# Fitting a minibinder to an exposed helix on a DUF4177 protein

An exposed helix is an awkward thing to grip. The site on this target, a DUF4177 domain-containing protein from *Microbacterium*, sets acidic and other polar side chains beside an alanine and a tyrosine. Water already serves the polar groups well, so a binder has to replace the hydrogen bonds it displaces while covering what little greasy surface there is.

Target sequence: MANRTRFITIDTRQYTEAAGEIASNRARQQREEDLNAYGTQGYALLSTVTIPTHDGLRIVDTLARTDESY

Starting minibinder, 82 residues: SNEKLFLLYSIKMVIRLIIRRAKKLGNQKIKDKAQELLVKVKEKIKANGGDPGENVPVDLDLSSYSPEQLKKLVKIIEKILA

In silico complex, binder last:
Amino acid sequence: MANRTRFITIDTRQYTEAAGEIASNRARQQREEDLNAYGTQGYALLSTVTIPTHDGLRIVDTLARTDESY
Amino acid sequence: SNEKLFLLYSIKMVIRLIIRRAKKLGNQKIKDKAQELLVKVKEKIKANGGDPGENVPVDLDLSSYSPEQLKKLVKIIEKILA
């Protein structure tokens, strides 16, 4: 029997300027929703990293689920 | 096609609205089902060449929806994503 691991990423954009605050708040809400939804489907959060950008940052979550194949 | 992708993006946003309303109502059964559909629609978007993180606006307000109305909406979405 061989295990199959499925990976997905969630990439969430955040902005440092005040004009981007609403978009940033909505993006974090969506991130939480995605993390919870994938959790109900057997995905585990493996890592979260932040990547600086010129106008803010990206929050990159890596999730995995291991399925046992027959 | 662009039409299928636009439909999937729109359905994803509706699913998020359902999750948010179910959370406010404390309805765990509807929330659990909508979370399952959120994963499914994101997988379908990716399979059709789209970006599962992309958003489109939808003009829909669920703030007054009852649990019965949410359940009907979930059933419709299930059929579309089947």

Every structure and outcome here is computed, with nothing measured at the bench. Each trial applies substitutions to the working design, the best-ranked sequence up to that point. Substitutions are always in the binder.

## Trial 1: Arg16Val/Val39Lys/Glu43Gln

Arg16, on the binder's first helix, lies against target Gln30 and forms salt bridges with target Glu33 and Asp34. On the second helix, Val39 nestles against target Ala37, Tyr38 and Gln41, while Glu43 pairs with target Arg6.

The variant ranks far worse and is dropped. It has no reliable placement on the target. Removing charge pairs while pushing a lysine into a nonpolar contact is probably costly, though the effects cannot be separated.

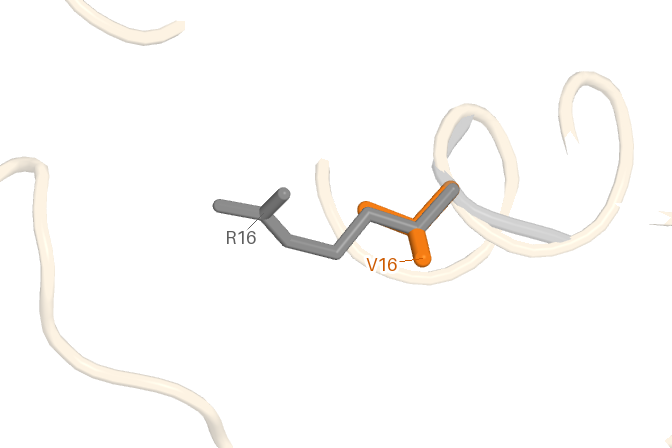
Arg16Val, with the old binder overlaid on the new pose and no target residue near enough to draw; close-ups show old side chains in gray, new ones in orange and target residues in blue. Each close-up shows one of several predicted models, with close polar atoms joined by dashes; the discussion ignores those that don't recur across predictions.

## Trial 2: Phe6Leu/Gln35Glu/Lys42His

Phe6, on the binder's first helix, makes no lasting contact. On the second, Gln35 rests on target Ala37 and Thr40, and Lys42 lies against target Asp34 and Tyr38, forming a salt bridge with the aspartate.

Predicted affinity rises, and all three substitutions enter the working design. Glu35 touches target Asn36 and Ala37 and hydrogen-bonds to target Thr40. His42 stays against target Asp34 and hydrogen-bonds to target Tyr38. Either new bond could contribute to the gain.

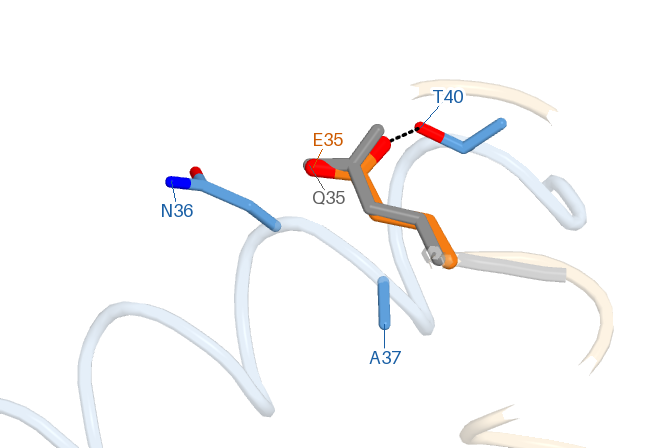
Gln35Glu beside target Asn36, Ala37 and Thr40.

## Trial 3: Arg16Leu/Glu36Trp/Asn55Ile

Binder Arg16 bridges the target's acidic pair, Glu33 and Asp34. Glu36, on the binder's second helix, leans on target Gln41, and Asn55, in a binder loop, hydrogen-bonds to target Gln30.

The modelled interaction gets much weaker, so the set is discarded. Leu16 still touches target Gln30 and Glu33, Trp36 only grazes target Gln41, and Ile55 meets target Arg26, Ala27 and Gln30. Binder Lys12 and His42 gain polar bonds to target Asp34, but binder Glu35 loses its hold on target Asn36 and Thr40. Greasy contact seems a poor replacement for the original polar pairings.

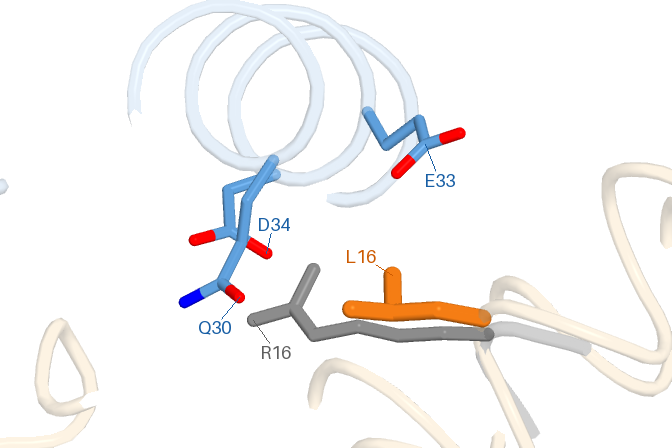
Arg16Leu with target Gln30, Glu33 and Asp34.

## Trial 4: Gly53Asn

Gly53 sits in the binder's loop and has no regular partner on the target.

This single substitution ranks far lower and is not kept. The complex cannot be modelled with confidence, so contacts offer no explanation. Glycine allows backbone shapes that other residues find difficult, and the loop may need one.

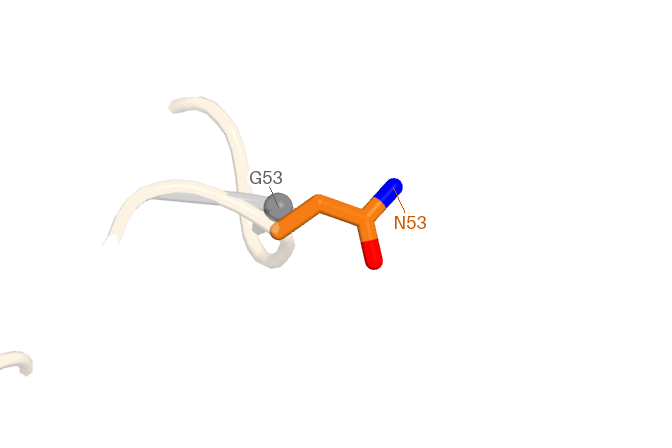
Gly53Asn, with the old binder overlaid on the new pose and no target residue in drawing range.

## Trial 5: Arg20Glu/Asp32Glu/Glu36Lys

Arg20, on the binder's first helix, touches target Gln29 and forms a salt bridge with target Glu33. On the second, Asp32 brushes target Thr40 and Glu36 meets target Gln41.

Predicted affinity falls sharply, and the working design stands. No dependable binding mode emerges. One plausible cause is the charge reversal at position 20, which would set an acid opposite target Glu33.

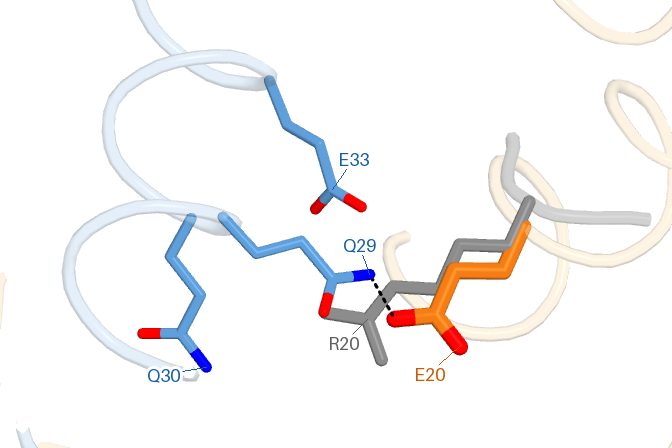
Arg20Glu near target Gln29, Gln30 and Glu33.

## Trial 6: Met13Glu

Met13 lies on the binder's first helix, about a turn from Arg16, with no consistent target contact.

The design ranks better, and Glu13 is carried forward. The new side chain only skims target Gln30, which hardly explains the gain. Glutamate might help position the binder's nearby Arg16, or simply suit a wet interface edge better than methionine.

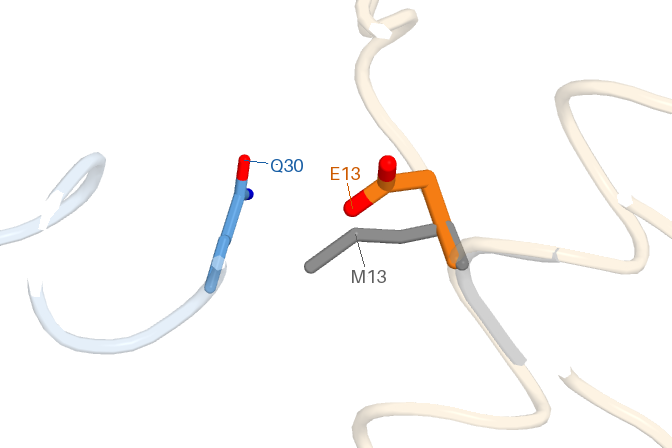
Met13Glu next to target Gln30.

## Trial 7: Gly53Asn

The loop substitution returns, now with Glu13 in the binder. Gly53 still has no steady target partner.

It ranks far worse, and glycine stays. Asn53 hydrogen-bonds to the backbone of target Asp11, and the binder shifts position. The new bond may come at the expense of a better overall fit.

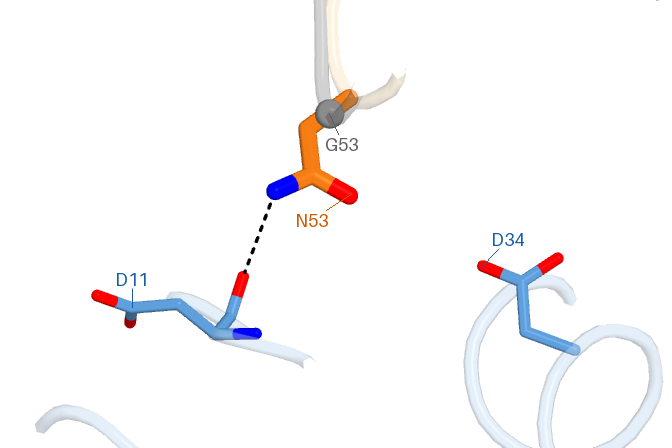
Gly53Asn with target Asp11 and Asp34.

## Trial 8: Leu17Lys/Gly53Asn/Pro67Asp

These residues belong to the binder's first helix, loop and third helix, respectively. None keeps contact with the target.

The variant is expected to be a much weaker binder and is set aside. Asn53 again reaches the backbone of target Asp11, while Lys17 and Asp67 find no stable partner. Gly53Asn could account for the loss alone, so little can be inferred about its companions.

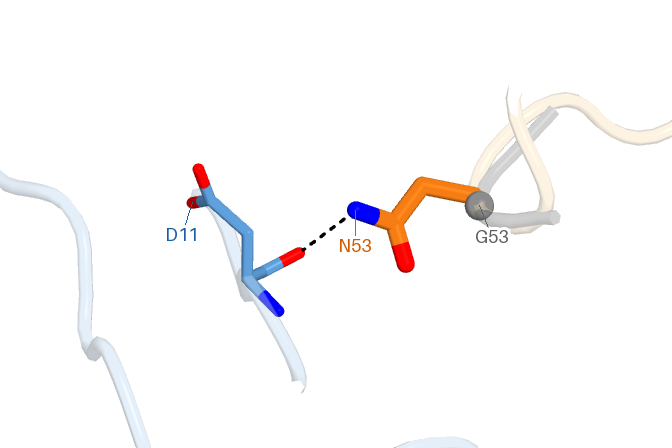
Gly53Asn beside target Asp11.

## Trial 9: Arg20Asn/Leu38His/Glu43Ile

Binder Arg20 pairs with target Glu33. On the binder's second helix, Leu38 covers target Ala37, and Glu43 now only brushes target Ile8 and Tyr38.

The combination ranks far lower and goes no further. Its placement is uncertain, but asparagine cannot keep the salt bridge, and histidine is probably a poorer match than leucine for alanine's methyl group.

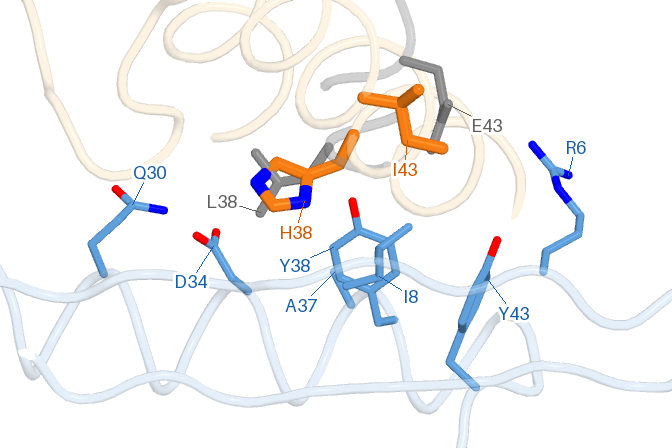
Leu38His and Glu43Ile amid target residues including Arg6, Ile8, Ala37 and Tyr38.

## Trial 10: Arg20Glu/His42Lys/Asn55Asp

In the working design, Arg20 contacts target Gln29 and Glu33, His42 rests against target Tyr38, and Asn55 hydrogen-bonds to target Gln30.

Predicted affinity falls steeply, and none of the three is retained. The prediction settles on no clear arrangement. Adding acids to a binder that faces target Glu33 and Asp34 likely brings repulsion.

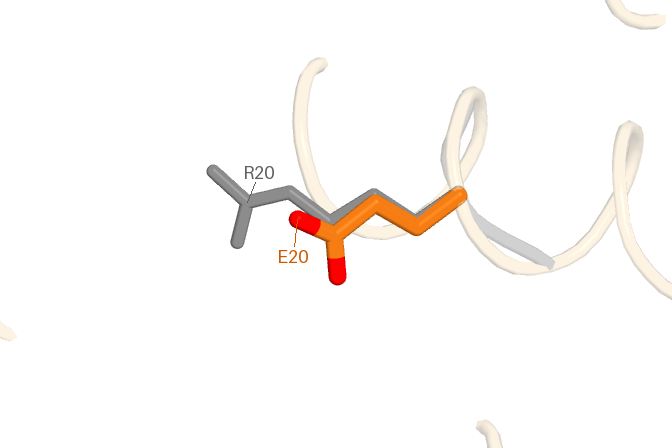
Arg20Glu, with the old binder superimposed on the new pose and no target residue close enough to show.

## Trial 11: Lys31Val/Val58Leu/Pro67Asp

Lys31 is on the binder's second helix, Val58 in its loop and Pro67 on its third helix. All lack persistent target contacts.

The modelled interaction gets stronger, and this becomes the working design. The new residues make no steady contact either, so the benefit is presumably indirect, perhaps through the binder's own fold. No single substitution can be credited.

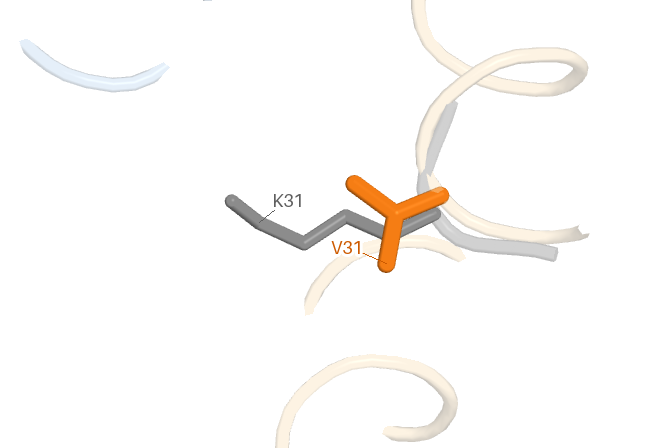
Lys31Val, with no target residue near enough to draw.

## Trial 12: Glu13Leu/Glu36Leu/His42Phe

Binder Glu13 skims target Gln30, and Glu36 leans on target Gln41. Binder His42 now hydrogen-bonds to target Asp34 while resting against target Tyr38.

The variant ranks worse and is left behind. Leu13 loses touch with the target, Leu36 still meets target Gln41, and Phe42 lies against target Asp34 and Tyr38. Phenylalanine supplies a ring without histidine's hydrogen bond, and binder Arg16 also loses a hydrogen bond to the backbone of target Gln30. Both losses may matter.

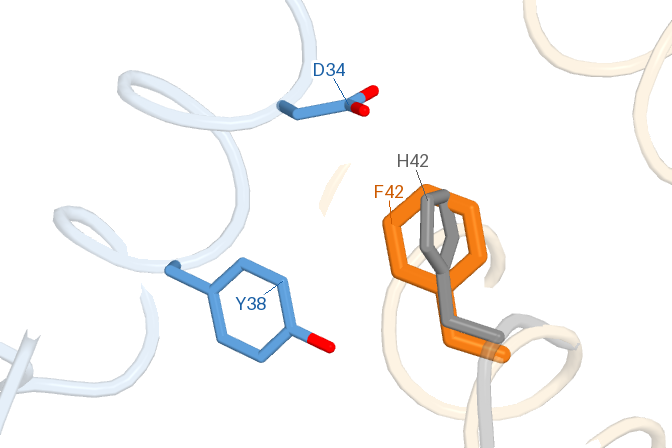
His42Phe with target Asp34 and Tyr38.

## Trial 13: His42Lys

Binder His42, the partner of target Asp34 and Tyr38, reverts to its starting identity.

The design ranks far worse, so histidine remains. Although lysine formed a salt bridge in the starting design, this variant has no trustworthy docked position. The lone substitution shows that histidine matters in the current sequence, possibly because its compact ring can pack and hydrogen-bond at once.

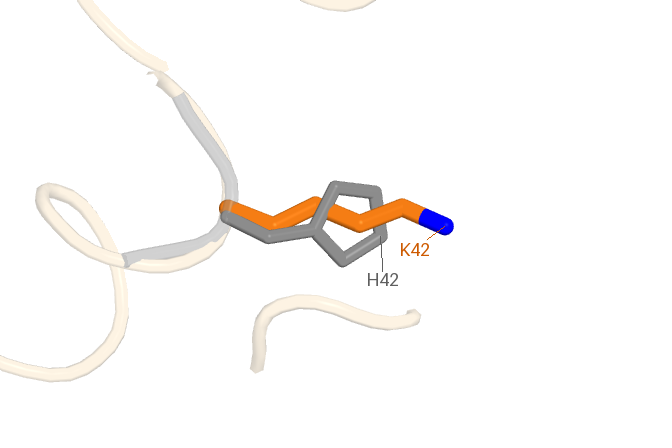
His42Lys, with the old binder laid over the new pose and no target residue in drawing range.

## Trial 14: Glu36Leu/Leu38Tyr/Lys46Trp

Along the binder's second helix, Glu36 touches target Gln41, Leu38 covers target Ala37, and Lys46 grazes target Ile8 and Tyr38.

The modelled interaction becomes far weaker, and the substitutions are dropped. With no convincing complex to inspect, one guess is that the large aromatic side chains keep the helices from approaching closely.

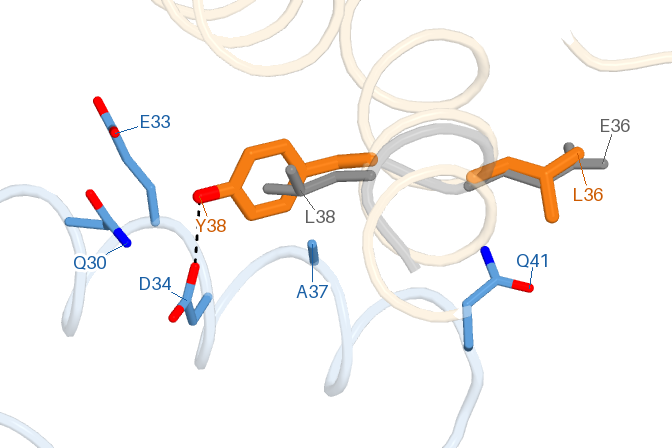
Leu38Tyr and Glu36Leu with target Gln30, Glu33, Asp34, Ala37 and Gln41.

## Trial 15: Glu35Gln/Leu38Tyr/His42Lys

Binder Glu35 hydrogen-bonds to target Thr40 and shares target Ala37 with binder Leu38. His42 engages target Asp34 and Tyr38.

This set ranks much lower and is not adopted. Its binding geometry is unresolved. Because His42Lys alone produces a large drop, the other substitutions cannot be judged here.

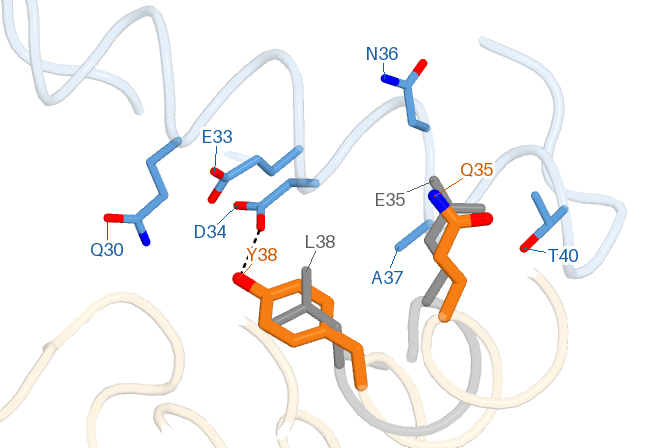
Glu35Gln and Leu38Tyr near target residues including Asn36, Ala37 and Thr40.

## Trial 16: Arg16Asn/Arg20Gln/Glu36Asp

The binder's Arg16 and Arg20 supply its salt bridges to the target's acidic pair, while Glu36 touches target Gln41.

Predicted affinity falls a long way, leaving the working design unchanged. The binder cannot be placed reliably. Amides can hydrogen-bond, but they lack arginine's charge and reach, which this patch appears to favor.

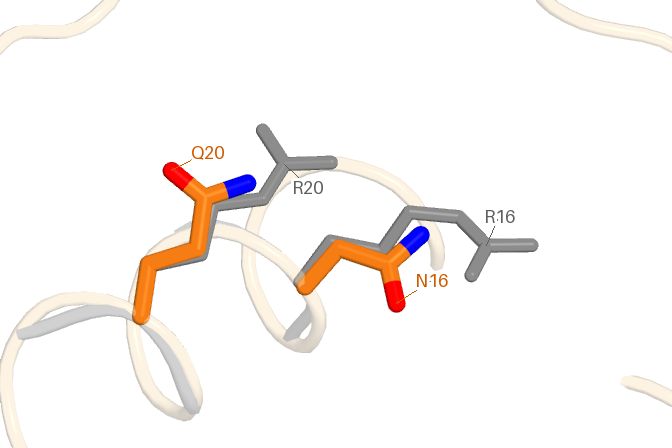
Arg16Asn and Arg20Gln, with the old binder overlaid on the new pose and no target residue close enough to draw.

## Trial 17: Leu38Glu/Val39Ala/His42Lys

Binder Leu38 and Val39 both sit against target Ala37, and the valine also reaches target Tyr38 and Gln41. Binder His42 bonds to target Asp34.

A far weaker binder is expected, and the variant is discarded. No firm pose is found. His42Lys may suffice to explain this, although charging one nonpolar contact and shrinking another is unlikely to help.

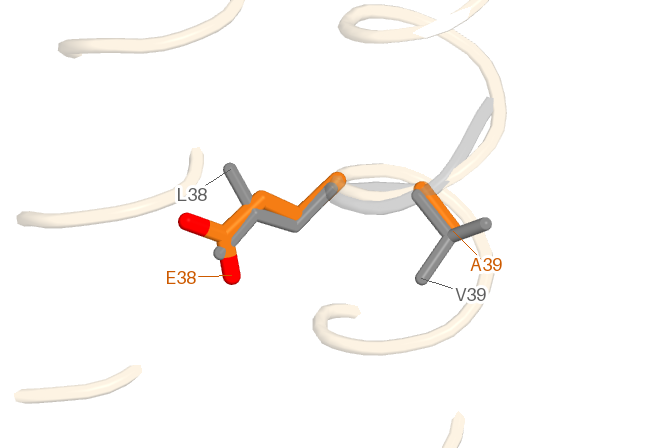
Val39Ala and Leu38Glu, with the old binder superimposed on the new pose and no target residue within drawing distance.

## Trial 18: Arg20Lys/Asp32Tyr/Leu38Lys

Binder Arg20 pairs with target Glu33, Asp32 lies on the binder's second helix, and Leu38 covers target Ala37.

The variant ranks far worse and is not kept. Its position on the target is uncertain. Lysine preserves the charge at position 20 but lacks arginine's broad hydrogen-bonding tip, and at position 38 it would bring charge to a nonpolar contact. Either could contribute, as could the tyrosine.

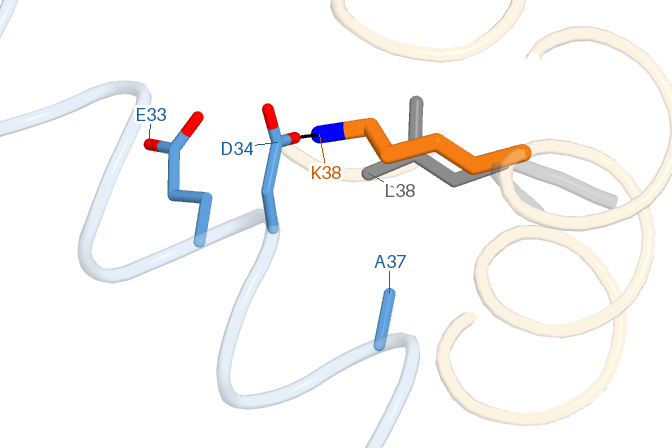
Leu38Lys with target Glu33, Asp34 and Ala37.

## The final design

The best design comes from trial 11 and ranks far better than the start. It carries Phe6Leu/Met13Glu/Lys31Val/Gln35Glu/Lys42His/Val58Leu/Pro67Asp, and its interface is predicted with confidence.

Final sequence: SNEKLLLLYSIKEVIRLIIRRAKKLGNQKIVDKAEELLVKVHEKIKANGGDPGENVPLDLDLSSYSDEQLKKLVKIIEKILA

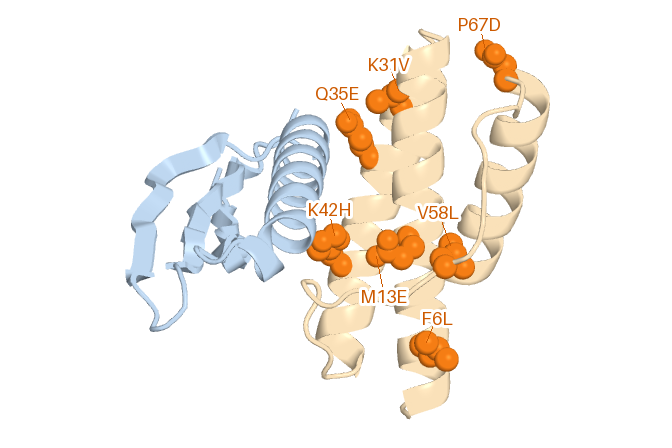
The whole final complex, with the target in pale blue, the binder in pale orange and side chains that differ from the start as orange spheres.

## What this target wants from a binder

The predictions favor long, positive side chains facing the target's acidic pair. Binder Arg16 bridges target Glu33 and Asp34 and bonds to the backbone of target Gln30, while binder Arg20 also pairs with target Glu33. Farther along, they favor aliphatic residues, binder Leu38 and Val39, around target Ala37. Every variant altering these four positions ranks far lower, though always with other substitutions present.

The clearest preference among the main contacts is histidine at binder position 42, hydrogen-bonding to target Asp34 and resting on target Tyr38. Polar residues complete the modelled interface: binder Glu35 at target Thr40, Glu36 at target Gln41 and Asn55 at target Gln30. Single substitutions also favor glutamate at binder position 13 and glycine at 53, despite little or no direct contact.

The predictions argue directly against lysine at binder position 42 and asparagine at 53. More tentatively, they argue against neutralizing or reversing the arginines' charge, and against placing charged or bulky aromatic side chains over target Ala37.